The target was the plasmid stabilization system protein ParE from Hyphomicrobiales.

Target sequence: MRVVFTAAALDDLDRILDHIAENFPTVAEPFRTRLTAVLARIGEWPQSAQHVADDPGVRLAPLIRYPYNVFYRVTADAVEILHIHHVARE

Starting nanobody, numbered sequentially along its chain: QVQLVESGGGLVQPGGSLRLSCAASRSLSDFIDVGWYRQAPGKERESVASHNLYIPTFYADSVKGRFTISRDNAKNTVYLQMNSLKPEDTAVYYCTTQDAKTGKYSWGQGTQVTVSS

A model of the two together, with the target as the first chain:
């Protein structure tokens, strides 16, 4: 299934990548590789992640090795990435 | 804003090939996603193929192995090579882009592909 970003998710991603590039530059490439792998899995298995309790249309996929969660929903023709948040943020 | 101009559509027999082109008015590096949608008469539009900066190249199951998306950054052009065409591929094909800063989608006017005897 095609995976697309919302404007909010793009803003989140820019902030995360800028933060990593500024403070942890050697992590930038491994982080991008892990993010790409997680997003690809979401596109292949869009129904596999848990629903968010307060918003049942939204699913959560963790980036395991990094302290971020990917929030997404499934539409008729795409998986929409809604947010990428640090795990300490709700 | 971006202008997208599709070309390369037409009438082709089953088993034939077409190459669609989409010329963008801005650098392709401005977009997180570039790709192709199609809409057949009486059907909802569907995603056919896309390139994304963070996601592996996408193909719809109905076109895998027959269609190939590619890009020429020097020409700001996205291509869709369509081989082994079937009557089911008959549709208007739209070029799409997603701005990497704003997330805004832009669509071309479409090019007709008709696969018929």
């Amino acid at each position: 299934m095609r995976v697309v970003f919302t404007a909010a998710a793009l803003d989140d991603l820019d902030r995360i990548l800028d933060h990593i590039a500024e403070n942890f530059p050697t992590v930038a490439e491994p982080f991008r590789t892990r993010l790409t792998a997680v997003l690809a899995r979401i596109g292949e298995w869009p129904q596999s992640a848990q629903h968010v309790a307060d918003d049942p249309g939204v699913r959560l996929a963790p980036l395991i090795r990094y302290p971020y969660n990917v929030f997404y929903r499934v539409t008729a023709d795409a998986v929409e990435i809604l947010h990428i948040h640090h795990v300490a943020r709700e | 804003q971006v202008q997208l101009v599709e070309s390369g559509g037409g009438l082709v027999q089953p088993g034939g090939s077409l190459r669609l082109s989409c010329a963008a008015s801005r650098s392709l590096s401005d977009f997180i996603d570039v790709g192709w949608y199609r809409q057949a008469p009486g059907k909802e539009r569907e995603s056919v193929a896309s390139h994304n900066l963070y996601i592996p190249t996408f193909y719809a199951d109905s076109v895998k192995g027959r269609f190939t998306i590619s890009r020429d950054n020097a020409k700001n052009t996205v291509y869709l090579q369509m081989n082994s065409l079937k009557p089911e591929d008959t549709a208007v094909y739209y070029c799409t882009t997603q701005d990497a800063k704003t997330g805004k989608y832009s669509w071309g006017q479409g090019t007709q592909v008709t696969v018929s005897s």

Nothing here was measured experimentally; structures and binding outcomes alike are computational predictions.

After Ile32Trp + Phe58Lys, predicted binding moved downward from the starting design. In the binder, Ile32 of CDR1 had rested against target Phe5 and Leu10, and Phe58 of CDR2 against target Met1 and Arg2. The variant could not be placed reliably. Tryptophan may have been too bulky, or lysine repelled by the arginine, but the effects were not separated.

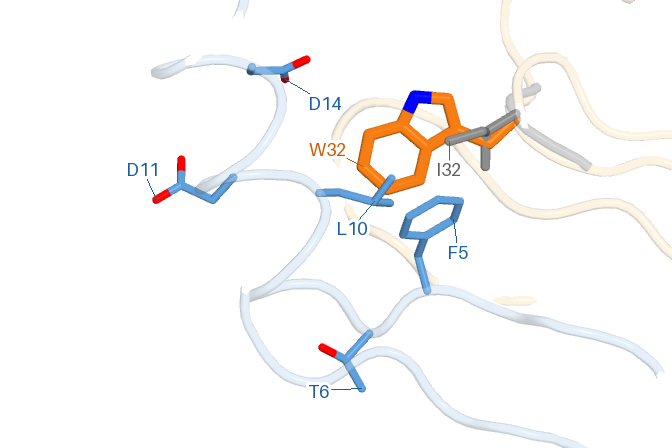
Ile32Trp overlaid on the earlier pose, with the old side chain gray, the new one orange, and target residues including Phe5 and Leu10 blue. Throughout, dashed lines are the polar contacts of just the one model drawn; only those that persist from model to model count as bonds in the text.

The binder bearing Tyr54Ser + Pro56Tyr was predicted to stick worse than the starting design. Its Tyr54 had lain among target Phe5, Leu13, Leu17 and Arg32, with a hydrogen bond from its backbone to Thr36, while its Pro56 had met target Thr36 and Ala40. No dependable pose emerged. Removing one aromatic ring and adding another nearby probably spoiled the fit of CDR2.

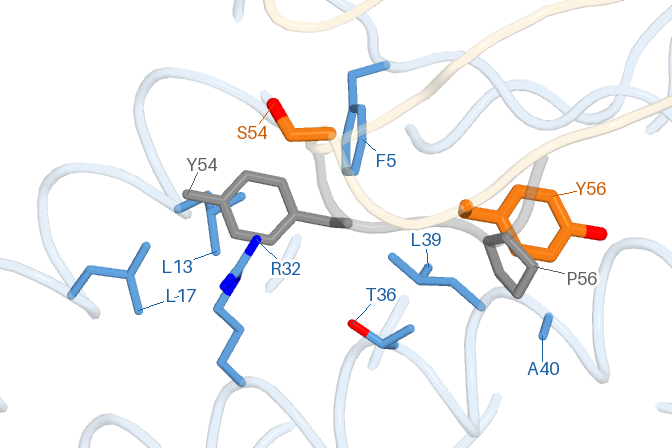
Tyr54Ser + Pro56Tyr overlaid on the earlier pose, near target Phe5, Leu13, Arg32, Thr36 and Ala40.

Phe58Tyr + Ala100Phe was a probable large improvement in the model, and became the running best. Binder Tyr58 kept the packing against target Arg2, though not Met1. In CDR3, Ala100 had only grazed target Leu10 and Asp14, whereas phenylalanine settled against Leu10 and Leu13. Covering these helical leucines plausibly drove the gain, although neither substitution was tested alone.

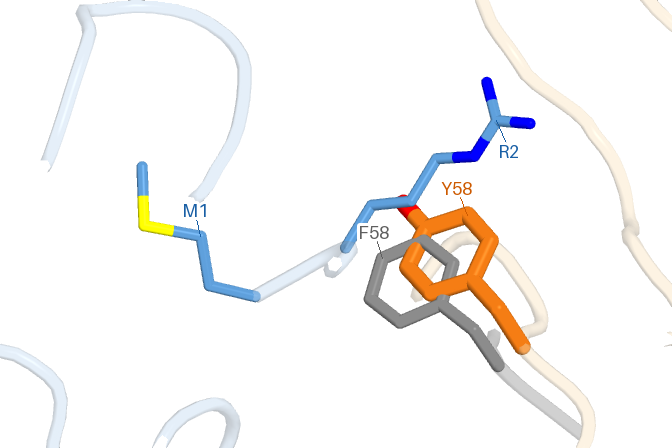
Phe58Tyr beside target Met1 and Arg2.

The Asp33Ala + Tyr54Val variant was computed to be a far weaker binder than the running best. Binder Asp33 had formed a salt bridge with target Arg2, and binder Tyr54 had by now added target Leu35 to its neighbors. The new arrangement was uncertain, but alanine cannot pair with a charge, and valine lacks the reach of a ring.

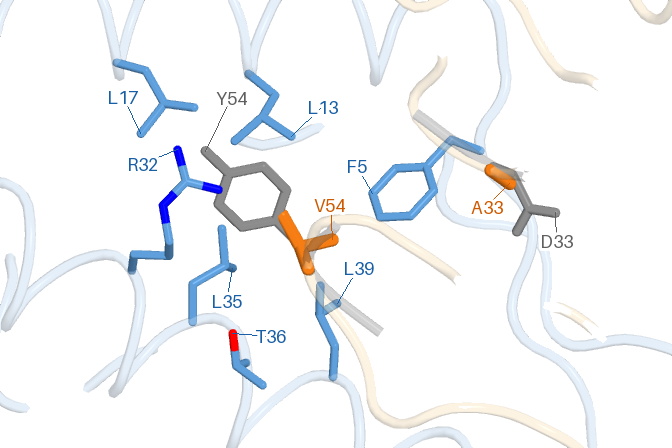
Asp33Ala + Tyr54Val, with target Phe5, Leu13, Arg32 and Leu35.

Per the model, binding after Tyr54Phe moved sharply downward from the running best, leaving no trustworthy pose. Only a hydroxyl had been removed. Phenylalanine could in principle have preserved both the ring packing and the backbone hydrogen bond to target Thr36, so the contacts did not explain the loss.

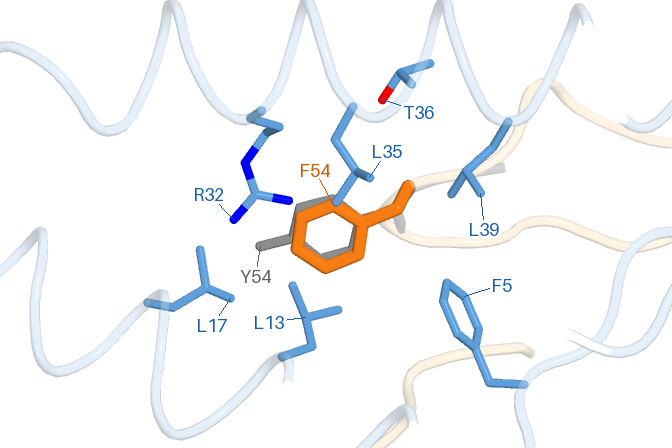
Tyr54Phe among target Phe5, Leu13, Arg32, Leu35 and Thr36.

With Asp33Gln, the binder was expected to hold the target less well than the running best. The salt bridge to target Arg2 gave way to glancing contact with Val3 and Val4, and binder Tyr37 stopped packing against the same arginine. This single substitution suggested that a longer, neutral amide could not stand in for the carboxylate.

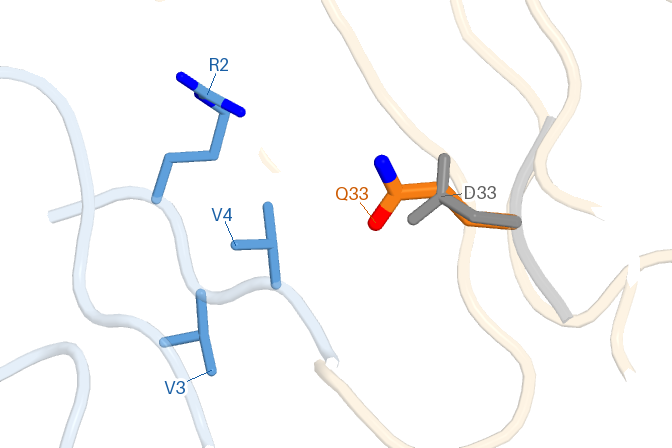
Asp33Gln beside target Arg2, Val3 and Val4.

Ile32Val registered as a probable improvement in computed binding and was carried forward. Valine, one carbon smaller, still lay against target Phe5 and Leu10, and binder Phe100 gained packing against target Asp14. The trim may have let neighboring side chains settle while keeping the hydrophobic patch covered.

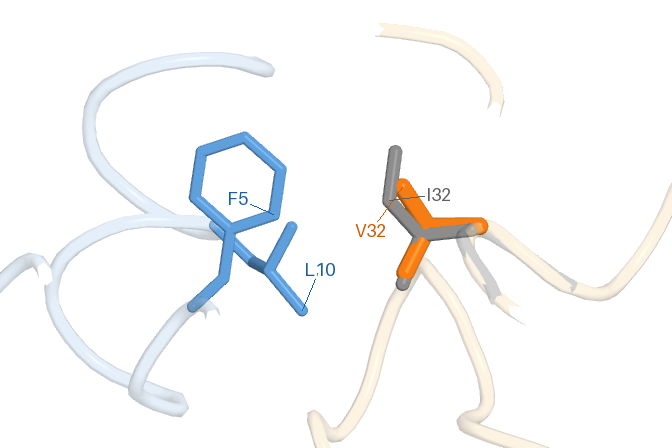
Ile32Val beside target Phe5 and Leu10.

The Val32Phe + Tyr54Asn variant was predicted to be a much weaker binder than the running best. Both original side chains had touched target Phe5, and their replacements could not be positioned with confidence. Crowding at binder position 32 and loss of the ring at 54 were both plausible causes.

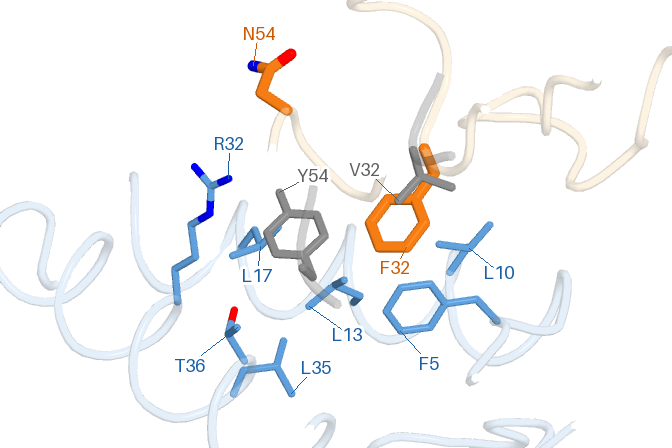
Val32Phe + Tyr54Asn overlaid on the earlier pose, near target Phe5, Leu10, Leu13 and Arg32.

After Ile55Ala + Tyr105Trp, modelled binding moved upward, and this variant became the running best. Binder Ile55 had contacted target Val3, Phe5 and Leu39, whereas alanine kept only Val3. Binder position 105 stayed peripheral, brushing target Arg2 instead of Val4. Elsewhere in the binder, Ser50 gained a hydrogen bond to target Arg2, Tyr58 gained packing against target Met1, and Phe100 against target Leu13, while Tyr54 lost target Leu17 and Pro56 lost target Thr36. The smaller residue may have allowed the binder to reseat, though its share of the gain was not isolated.

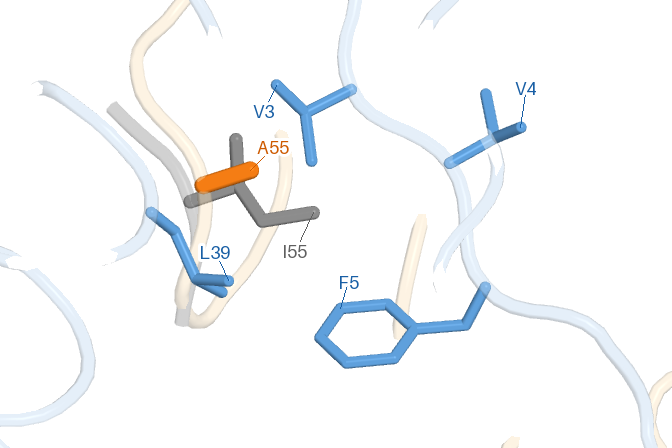
Ile55Ala near target Val3, Val4, Phe5 and Leu39.

The binder bearing Tyr54Arg + Tyr58Gln was predicted to stick far worse than the running best, and its placement was unresolved. It gave up two rings, one lying between target Phe5 and the helical residues, the other against target Met1 and Arg2. A new positive charge near target Arg32 may have added to the cost.

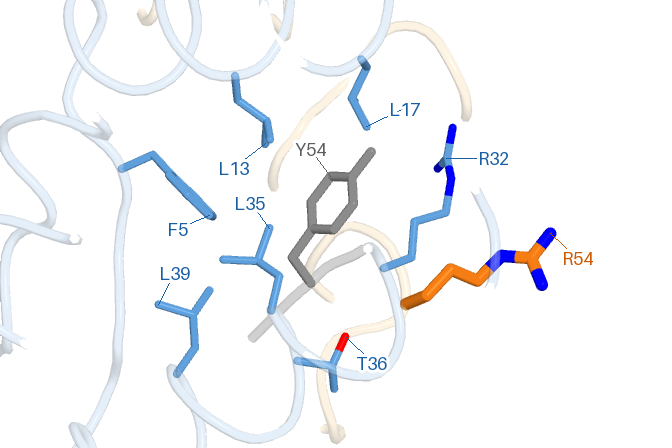
Tyr54Arg overlaid on the earlier pose, among target Phe5, Leu13, Arg32 and Leu35.

Pro56Leu was, by computation, a probable severe impairment relative to the running best. Proline had rested on target Ala40, and leucine reached Val3 and Leu39 as well, but binder Gln98 lost its packing against target Leu10. The extra hydrophobic contact may have come at the price of proline's loop rigidity or the seating of CDR3.

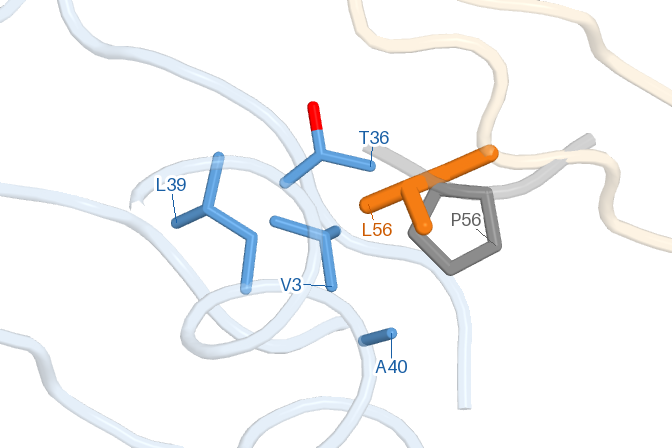
Pro56Leu near target Val3, Thr36, Leu39 and Ala40.

The Asn52Leu + Phe100Leu variant was modelled as a far weaker binder than the running best. Binder position 52 was marginal before and after. Phe100 had covered target Leu10, Leu13 and Asp14, whereas leucine merely skimmed Leu10, and binder Tyr54 lost its backbone hydrogen bond to target Thr36. The missing ring was the likelier cause, though a disturbance of CDR2 remained possible.

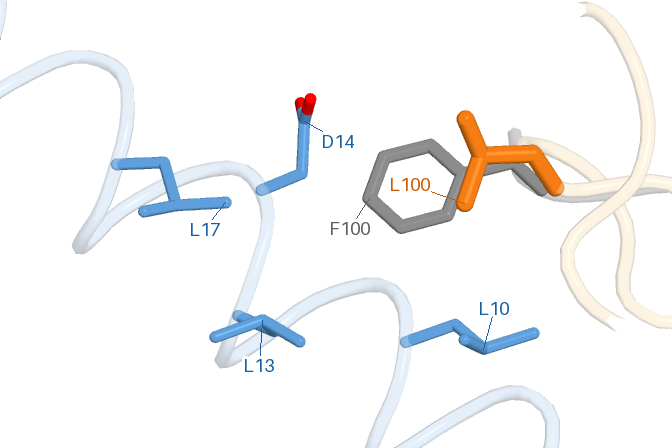
Phe100Leu beside target Leu10, Leu13, Asp14 and Leu17.

With Asp99Met, predicted binding moved neither appreciably up nor down, and the running best was retained. Both side chains made only faint contact with target Leu10, which probably explained why exchanging a charge for a hydrophobic group mattered so little.

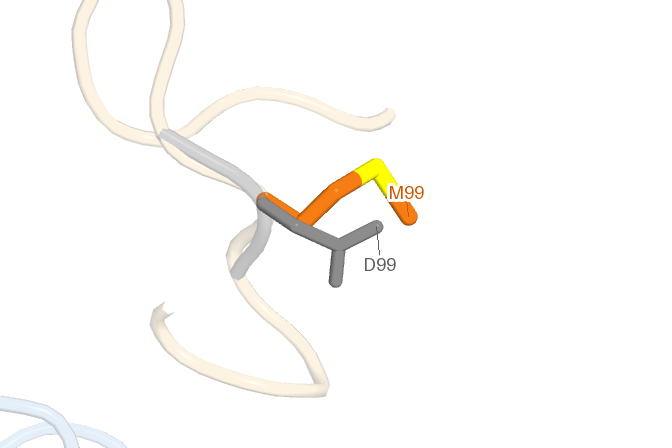
Asp99Met, with no target residue close enough to be drawn.

The binder carrying Tyr54Arg + Thr102Ala was expected to adhere much less well than the running best, and no reliable pose was found. Binder Thr102 had scarcely reached target Ala7, so suspicion fell mainly on replacing the well-packed tyrosine with a flexible cation.

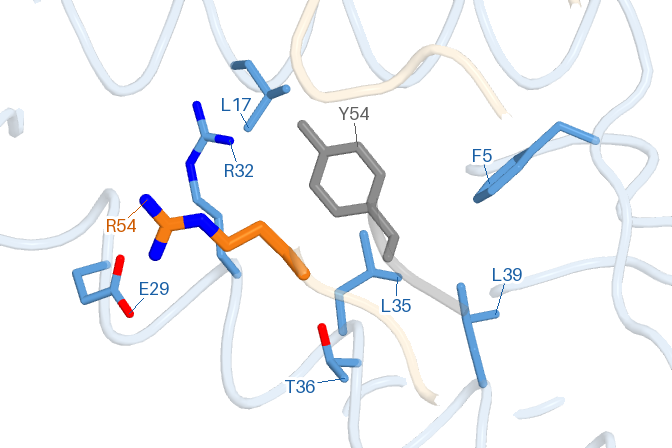
Tyr54Arg overlaid on the earlier pose, near target Phe5, Glu29, Arg32 and Leu35.

Ala55Asp + Trp105Tyr came out as a probable large impairment in modelled binding against the running best, with the geometry left uncertain. Binder position 105 had been peripheral with either ring, whereas Ala55 had sat against target Val3. Pressing a carboxylate onto that nonpolar surface was the more plausible penalty, since it would shed water without gaining a partner.

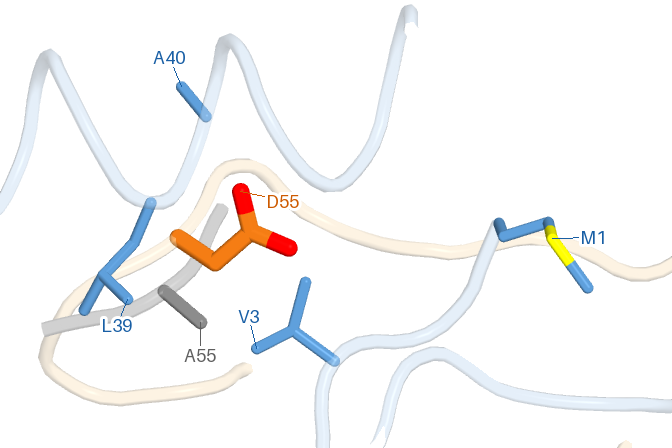
Ala55Asp near target Met1, Val3, Leu39 and Ala40.

The Gln98Ile + Phe100Tyr variant was a far weaker predicted binder than the running best and had no convincing pose. Binder Gln98 had touched target Leu10 and hydrogen-bonded to the backbone of Phe5, a bond that isoleucine's side chain cannot make. The added hydroxyl at binder position 100 may also have fitted poorly near target Leu13 and Asp14.

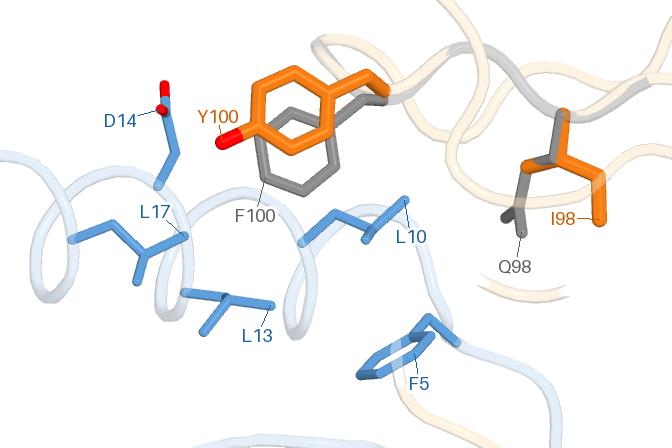
Gln98Ile + Phe100Tyr overlaid on the earlier pose, near target Phe5, Leu10, Leu13 and Asp14.

The best design overall carried Ile32Val + Ile55Ala + Phe58Tyr + Ala100Phe + Tyr105Trp. It had a confidently modelled interface and was predicted to bind far better than the starting nanobody.

Final sequence: QVQLVESGGGLVQPGGSLRLSCAASRSLSDFVDVGWYRQAPGKERESVASHNLYAPTYYADSVKGRFTISRDNAKNTVYLQMNSLKPEDTAVYYCTTQDFKTGKWSWGQGTQVTVSS

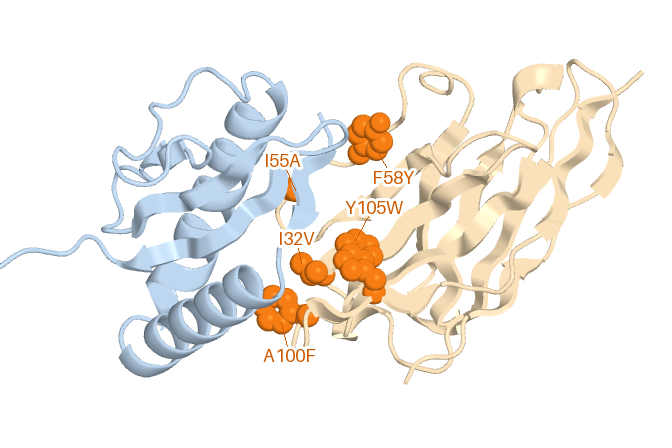
The final complex, with the target pale blue, the binder pale orange, and side chains that differ from the start as orange spheres.

The predictions favor a binder that covers the hydrophobic surface between ParE's N-terminal strand and its helices with two aromatic residues: Tyr54 against target Phe5, Leu13, Arg32 and Leu35, and Phe100 against target Leu10, Leu13 and Asp14. Compact side chains suit the surrounding binder positions, with valine at 32, alanine at 55 and proline at 56. Target Arg2 is best met by the negative charge of binder Asp33, supported by hydrogen bonds from Tyr37 and Ser50 and the ring of Tyr58. Binder Gln98 bonds to the strand's backbone, and binder Lys101, never varied, forms a salt bridge with target Asp14.

The predictions disfavor replacing binder Tyr54, even with phenylalanine, neutralizing Asp33, or putting leucine at 56. Less directly, paired substitutions argue against large rings at 32, a negative charge at 55, loss of the amide at 98, and leucine or tyrosine at 100.